Biochemist: Which surface of the target, the ubiquinone/menaquinone biosynthesis C-methyltransferase UbiE, does this minibinder cover?

Structural biologist: It covers UbiE's N-terminal stretch, an aromatic-rich loop and nearby helix edges. Every structure and binding outcome here is computed, not measured.

Biochemist: The target is: MVDIAPGAVPSPNIWNSPQVYEIENRAVDPDGAIEAALRRLRPWAGATVLDLGCGTGFHLPMFAREAARVVGVEPHARLAAAARARVRDLPNVTVRVGTAQALPLPDASVDVVHARWAYFFGPGCEPGLAELDRVVRRGGAVFVIDNDATRSTFGGWFRRGLPSYDPAAVERFWTRRGYQREPLMIRWVFGSRADLAAVLKIEFPAALAETFLREHDGLEVDYAINIWWRAR

The starting binder, our first baseline, is: PMFPNAMVGGDIGREFLKLVADKWIEIYEENKDNEDIKEYAKLSIKILFDYAKKSKDTSKEMKKAKKSFSDYRKKNLQ

Computed backbone of the complex, before any changes:
């Protein structure tokens, strides 16, 4: 029986295919550009970090090396259990089942929030944003990493999967809420064409995944993102 | 990633909602012999249908999408 936190919308990539999503996580940003940008904007040495939508905990160890405390929050109990297994030898890491709109955390209890492709931010997500405001301390920061589908190879694929994508609306949403945009070009880099094919299959309708694989030579995909961030 | 890994809250909109639902239907159709995957797909489609019922979008396109989800769910997923 699958336990899912109330109000969670099931994600068809990681919830169905966590092994393939692990391959995707390894392929994302092998140069560490996201980590470097986050560290430049708000370091987490000695801080409490929330990894919102932590999945199987892929990013928890990276924060745990410097943070005083890391909390992962994941709505899918089986993914949370996998995250706990990953971090069992890291005494400063805790994983809790929960949702963005009902965080299992006290007021003013975290310094840095990291939400990497983890929460659908847009109109209607305001209860989740209110929870972030509640749990983040003064002097803290919220980071939301999401796609910039206005450019890059991946961005073109994203637009073909979602033709209604409206980057102006995305920018208005965040800027009205005091978030700044840090644009970044990263890469997917895969070890094989089979790995690329598997990842495309969990991220796109099957027909598009087959088309993109045929159209794309090699193992590297340029991939534009935005870090939307706000200091408290 | 095309889909956030913890899809909670937010304005999904008609086209994205349909995209998520169609992907779960694909998963269900490809894995009918796997009870764990069937349970995920049934739950997912139900949640997405319930989300669509609460939508304030009154367009003909959203009404057709709601009916299509309901018809698929009744016929295939009980």

What happens with P to G at position 1 and Y to E at position 40 of the binder?

Structural biologist: P1 rests against target W117 and Y223; Y40 touches target V2 and W15 and hydrogen-bonds to H76. Predicted affinity is essentially unchanged. E40 keeps those partners, and G1's new backbone bond to Y223 may offset the lost packing.

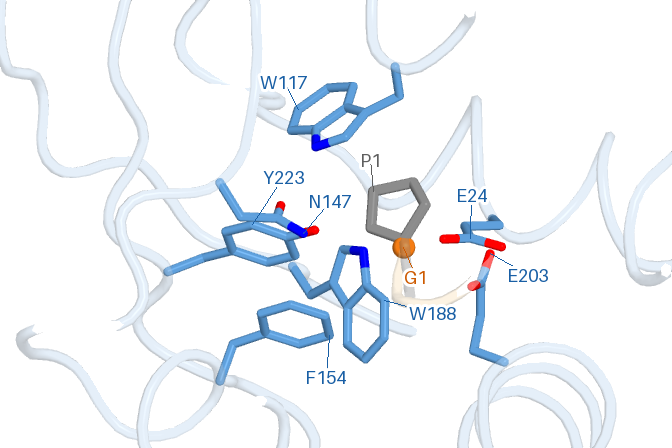
P to G at position 1 near target W117 and Y223, with the old side chain gray, the new orange and target residues blue. Throughout, dashed lines are the polar contacts of just the one model drawn; some don't hold up in repeat predictions, and the text doesn't count them.

Biochemist: And G to A at position 10 with K to S at position 23?

Structural biologist: G10 grazes target P123; K23 touches target P12 and I202 and hydrogen-bonds to the K201 and F204 backbones. Predicted affinity decreases. S23 keeps only P12, probably being too short for those bonds, though A10 may contribute.

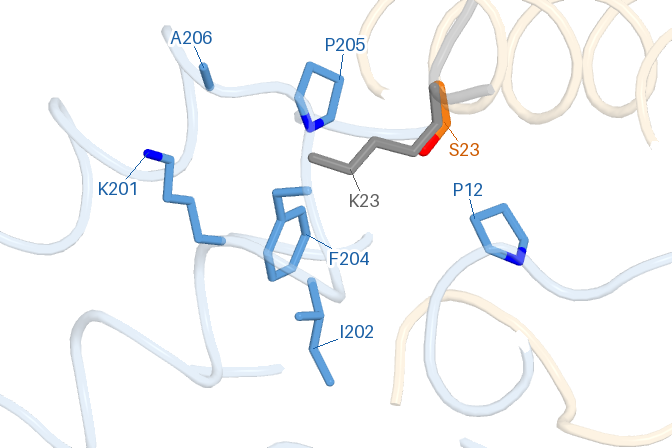
K to S at position 23, near target K201 and F204.

Biochemist: E to F at position 15 with I to K at position 27?

Structural biologist: E15 hydrogen-bonds to target S164; I27 touches target P12 and N16. Computed binding goes down. F15 trades hydrogen bonding for target L162, and K27 loses P12. Either loss could matter.

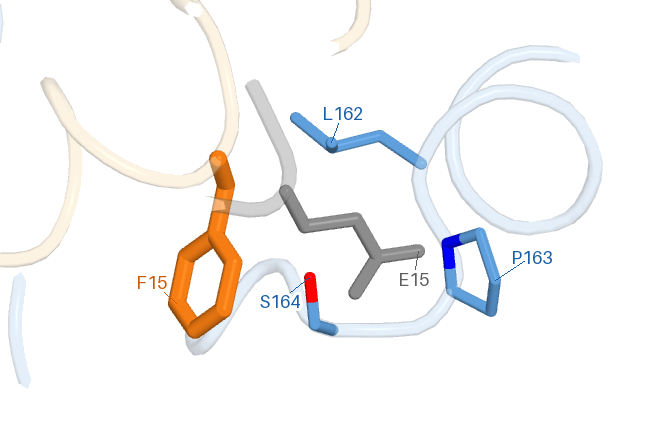
E to F at position 15, near target L162 and S164.

Biochemist: N to Q at position 5 with E to V at position 15?

Structural biologist: N5 skims target I14 and Y21, while E15 bonds to target S164. Predicted affinity holds steady. Q5 settles against I14 and Y21, perhaps compensating as V15 exchanges S164 for target L162.

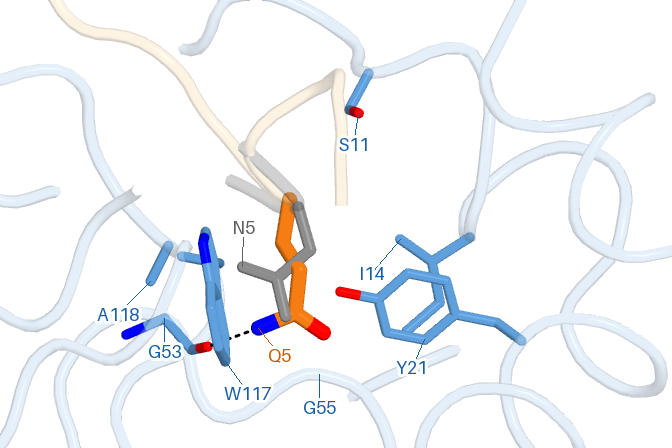
N to Q at position 5, near target I14 and Y21.

Biochemist: V to T at position 8 with Y to L at position 40?

Structural biologist: V8 grazes target F120; Y40 meets target V2, W15 and H76. Predicted affinity increases, making this mutant the baseline. T8 lies against target Y119, and L40 keeps V2 and W15, so the H76 bond looks dispensable. Neither substitution can be credited alone.

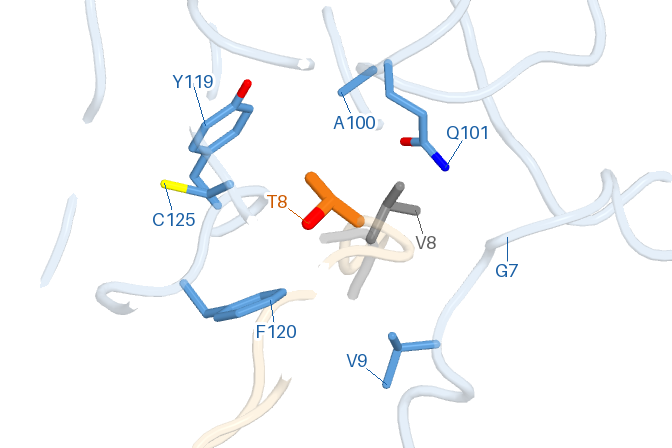
V to T at position 8, near target Y119 and F120.

Biochemist: I to V at position 12 with E to L at position 26?

Structural biologist: I12 touches target V9; E26 touches target P205 and bonds to the A206 backbone. Predicted affinity is much lower. V12 shifts to target F120, and L26 has no stable partner, plausibly because its side chain cannot hydrogen-bond.

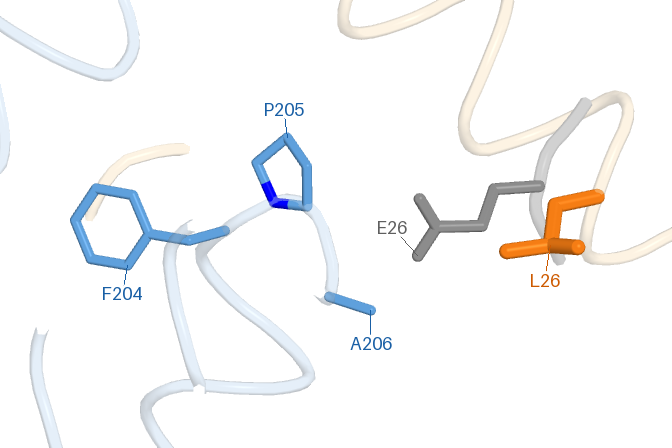
E to L at position 26, near target P205 and A206.

Biochemist: E to I at position 15 with L to F at position 19?

Structural biologist: E15 bonds to target S164; L19 brushes target G161 and L162. The predicted effect is neutral. The larger F19 covers both and P205, possibly balancing the bond that I15 cannot make.

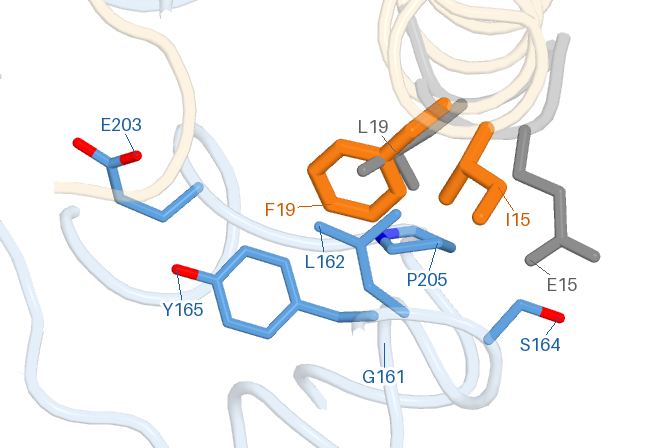
L to F at position 19 and E to I at position 15, near target L162 and S164.

Biochemist: F to I at position 3 with E to G at position 26?

Structural biologist: F3 leans on target P12 and E203; E26 holds target A206. The predicted effect is negative. I3 loses the E203 packing, G26 disengages, and binder K23 loses its original bonds, suggesting a looser grip on this target segment.

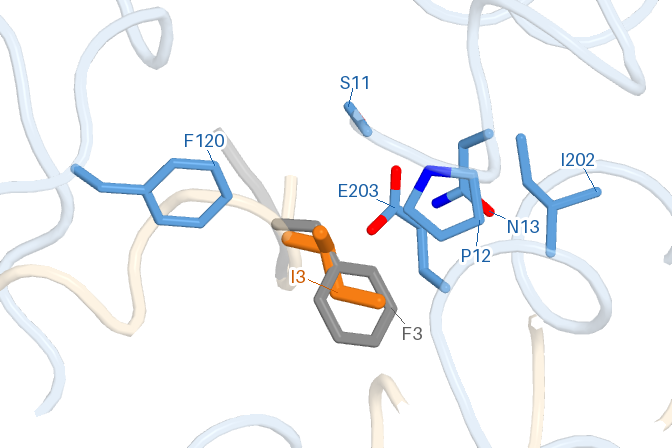
F to I at position 3, near target P12 and E203.

Biochemist: I to V at position 27 with I to A at position 47?

Structural biologist: I27 touches target P12 and N16, and I47 target P10. Predicted affinity is lower. V27 loses P12, though A47 still reaches P10. Smaller side chains probably cover these prolines less well.

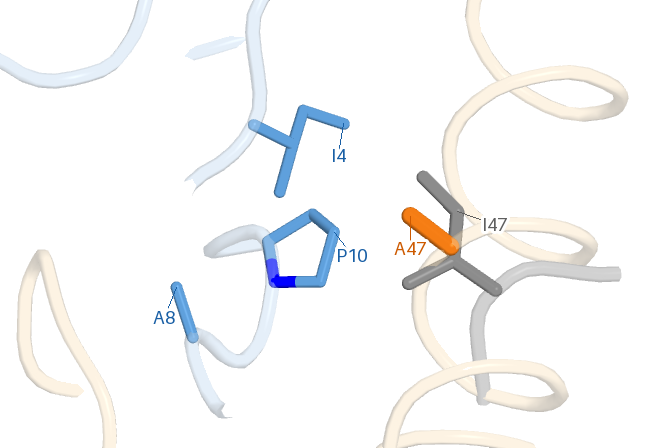
I to A at position 47, near target P10.

Biochemist: F to K at position 3 with G to I at position 9?

Structural biologist: F3 sits against target P12 and E203; G9 skims target Q101. Computed binding goes down sharply. The mutant cannot be placed reliably, so its contacts are unknown. Burying a charge or crowding the loop might be responsible.

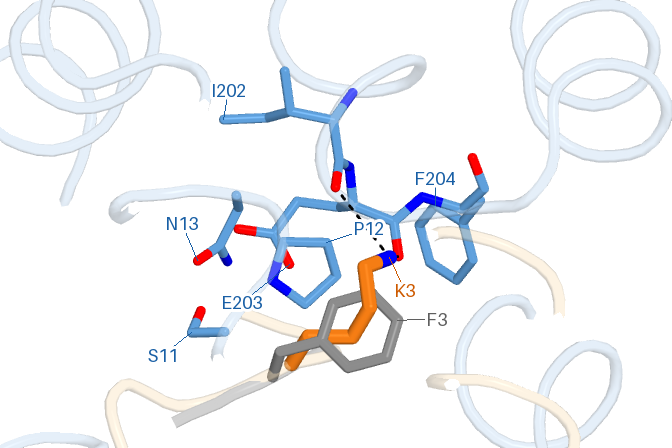
F to K at position 3, with target P12 and E203.

Biochemist: P to E at position 1 with M to K at position 2?

Structural biologist: P1 meets target W117 and Y223; M2 nestles among target F158, L162 and F204. Predicted affinity decreases greatly. No trustworthy arrangement emerges, but charges presumably suit these hydrophobic surroundings poorly.

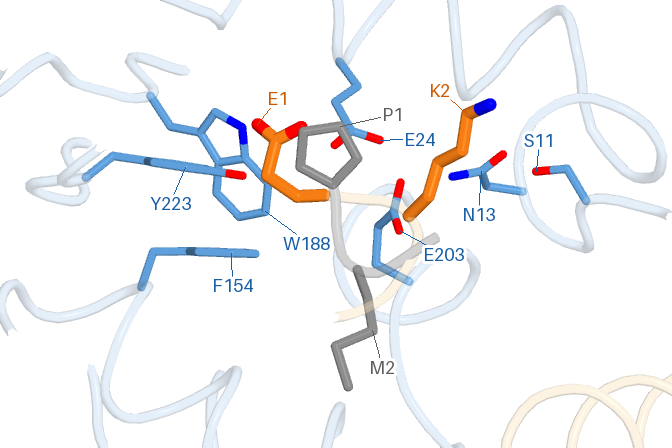
M to K at position 2 and P to E at position 1, overlaid on the baseline's pose near target E203 and Y223.

Biochemist: What about K to R at position 23?

Structural biologist: K23 touches target P12 and bonds to the K201 and F204 backbones. Computed binding goes down. R23 keeps P12 and K201 but loses F204. With charge preserved, lysine's shape seems to matter.

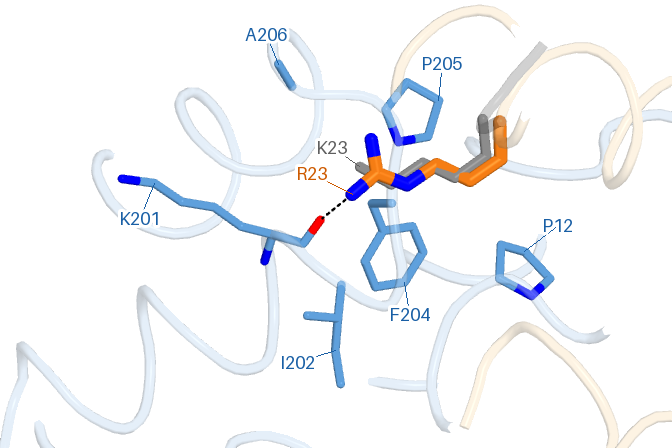
K to R at position 23, near target K201 and F204.

Biochemist: M to W at position 7 with I to H at position 27?

Structural biologist: M7 brushes target V9 and F120; I27 touches target P12 and N16. The predicted effect is negative. Yet W7 engages V9 and F120 more fully, and H27 adds hydrogen bonds, so the contacts do not explain it.

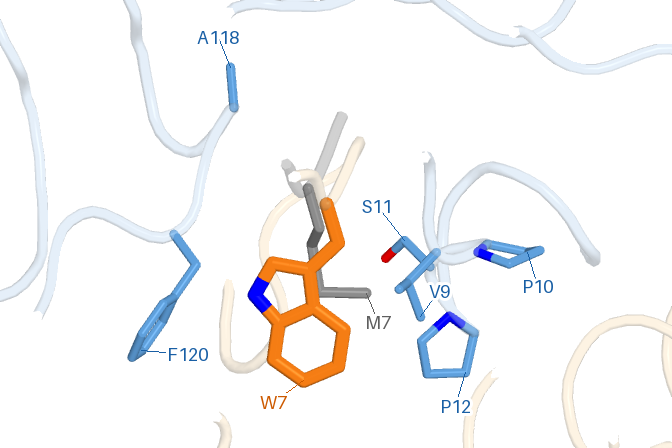
M to W at position 7, near target V9 and F120.

Biochemist: G to P at position 13 with I to K at position 37?

Structural biologist: G13 has no lasting partner, and I37 grazes target N16. Predicted affinity is higher, and this becomes the baseline. P13 meets target F120, while K37 hydrogen-bonds to N16. Those contacts or a stiffer loop could be responsible.

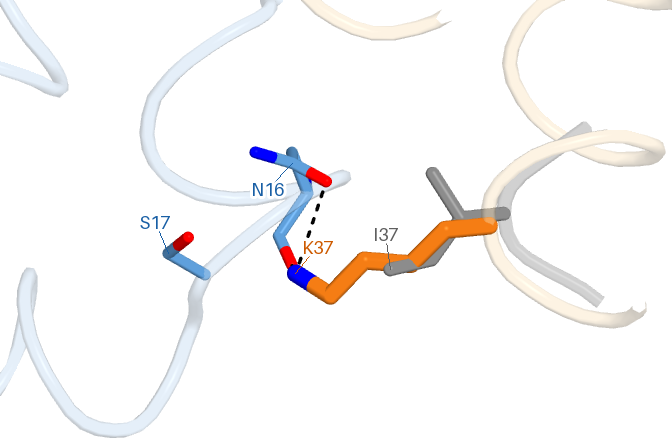
I to K at position 37, near target N16 and S17.

Biochemist: Q to E at position 78?

Structural biologist: Q78, at the binder's tip, has no regular target partner. Computed binding stays level. E78 has none either, which probably makes its charge unimportant.

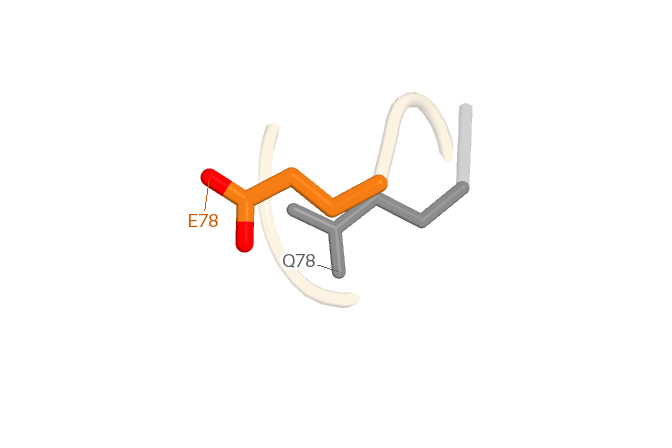
Q to E at position 78, with no target residue nearby.

Biochemist: A to I at position 65?

Structural biologist: A65 lies in the binder's third helix, off the interface. Computed binding goes up, giving a new baseline. I65 also stays clear, although binder N5 gains a hydrogen bond to target E74. The effect may be indirect, through the binder's own packing.

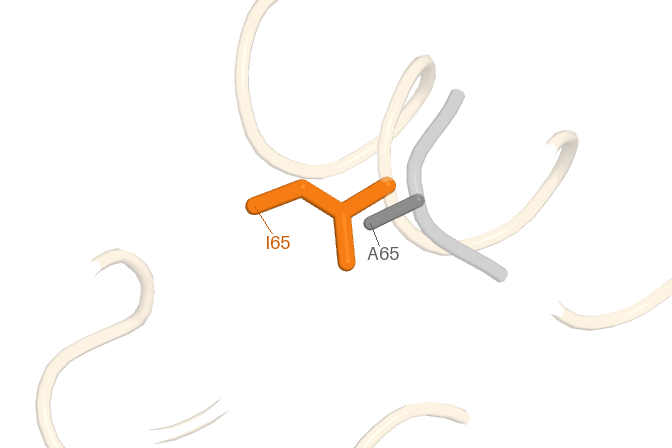
A to I at position 65, with no target residue nearby.

Biochemist: L to E at position 48?

Structural biologist: L48 touches target P10. Predicted affinity is about the same. E48 keeps that contact, perhaps through its nonpolar stem.

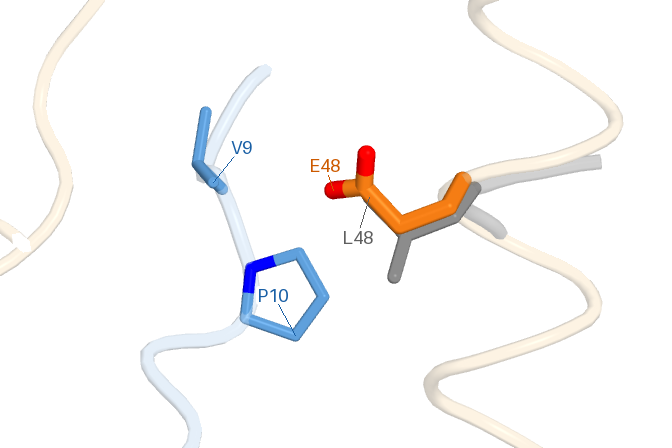
L to E at position 48, near target V9 and P10.

Biochemist: P to G at position 1 with F to Y at position 16?

Structural biologist: P1 touches target Y21, W117 and Y223, and F16 target F120. The predicted effect is neutral. G1 again swaps packing for a backbone bond to Y223, and Y16 retains F120, as its similar ring would suggest.

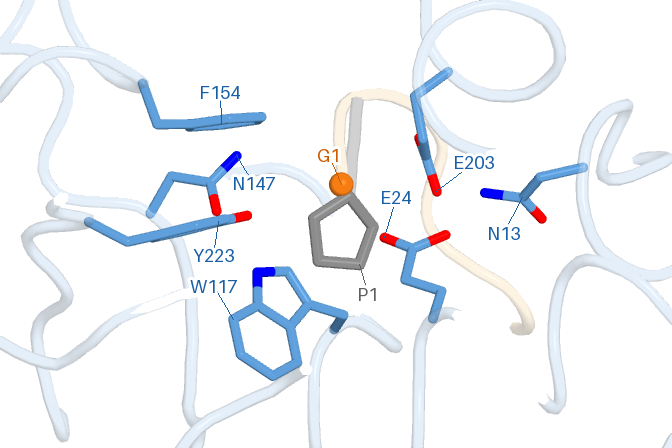
P to G at position 1, near target N147 and Y223.

Biochemist: Which design ranks highest overall?

Structural biologist: The one carrying T8, P13, K37, L40 and I65. Its interface is confidently modelled, and its predicted affinity is much higher than the starting binder's: PMFPNAMTGGDIPREFLKLVADKWIEIYEENKDNEDKKELAKLSIKILFDYAKKSKDTSKEMKKIKKSFSDYRKKNLQ

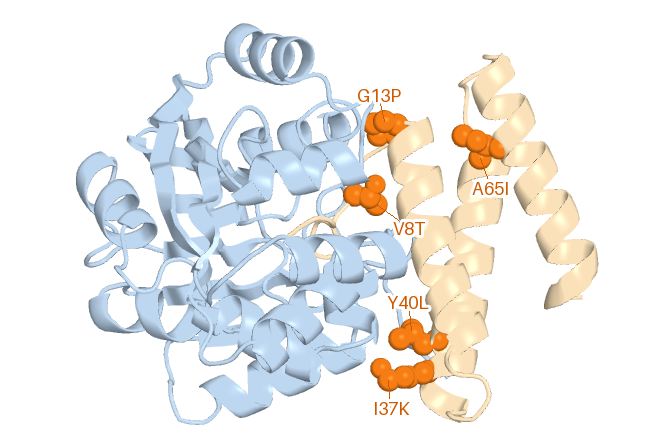
The final complex, target pale blue and binder pale orange, with substituted side chains as orange spheres.

Biochemist: So what does this target want from a binder?

Structural biologist: The predictions favor hydrophobic anchors in the binder's opening loop: M2 among target F158, L162 and F204, and aromatic F3 against target P12. On the first helix, they favor K23 and E26 hydrogen-bonding to the target backbone between K201 and A206, and nonpolar I27 against P12. Binder W24, never varied, and I47 cover target P10.

They also favor small, polar T8 paired with aliphatic L40, rigid P13 paired with K37 reaching target N16, and bulkier I65 away from the interface. Binder positions 15, 48 and 78 appear tolerant, and position 1 accepts glycine.

They disfavor charges at binder positions 1 to 3, replacing K23 even with arginine, removing E26's polar group, and making I27 smaller or polar. Most of those substitutions come in pairs, so their individual costs remain inferences.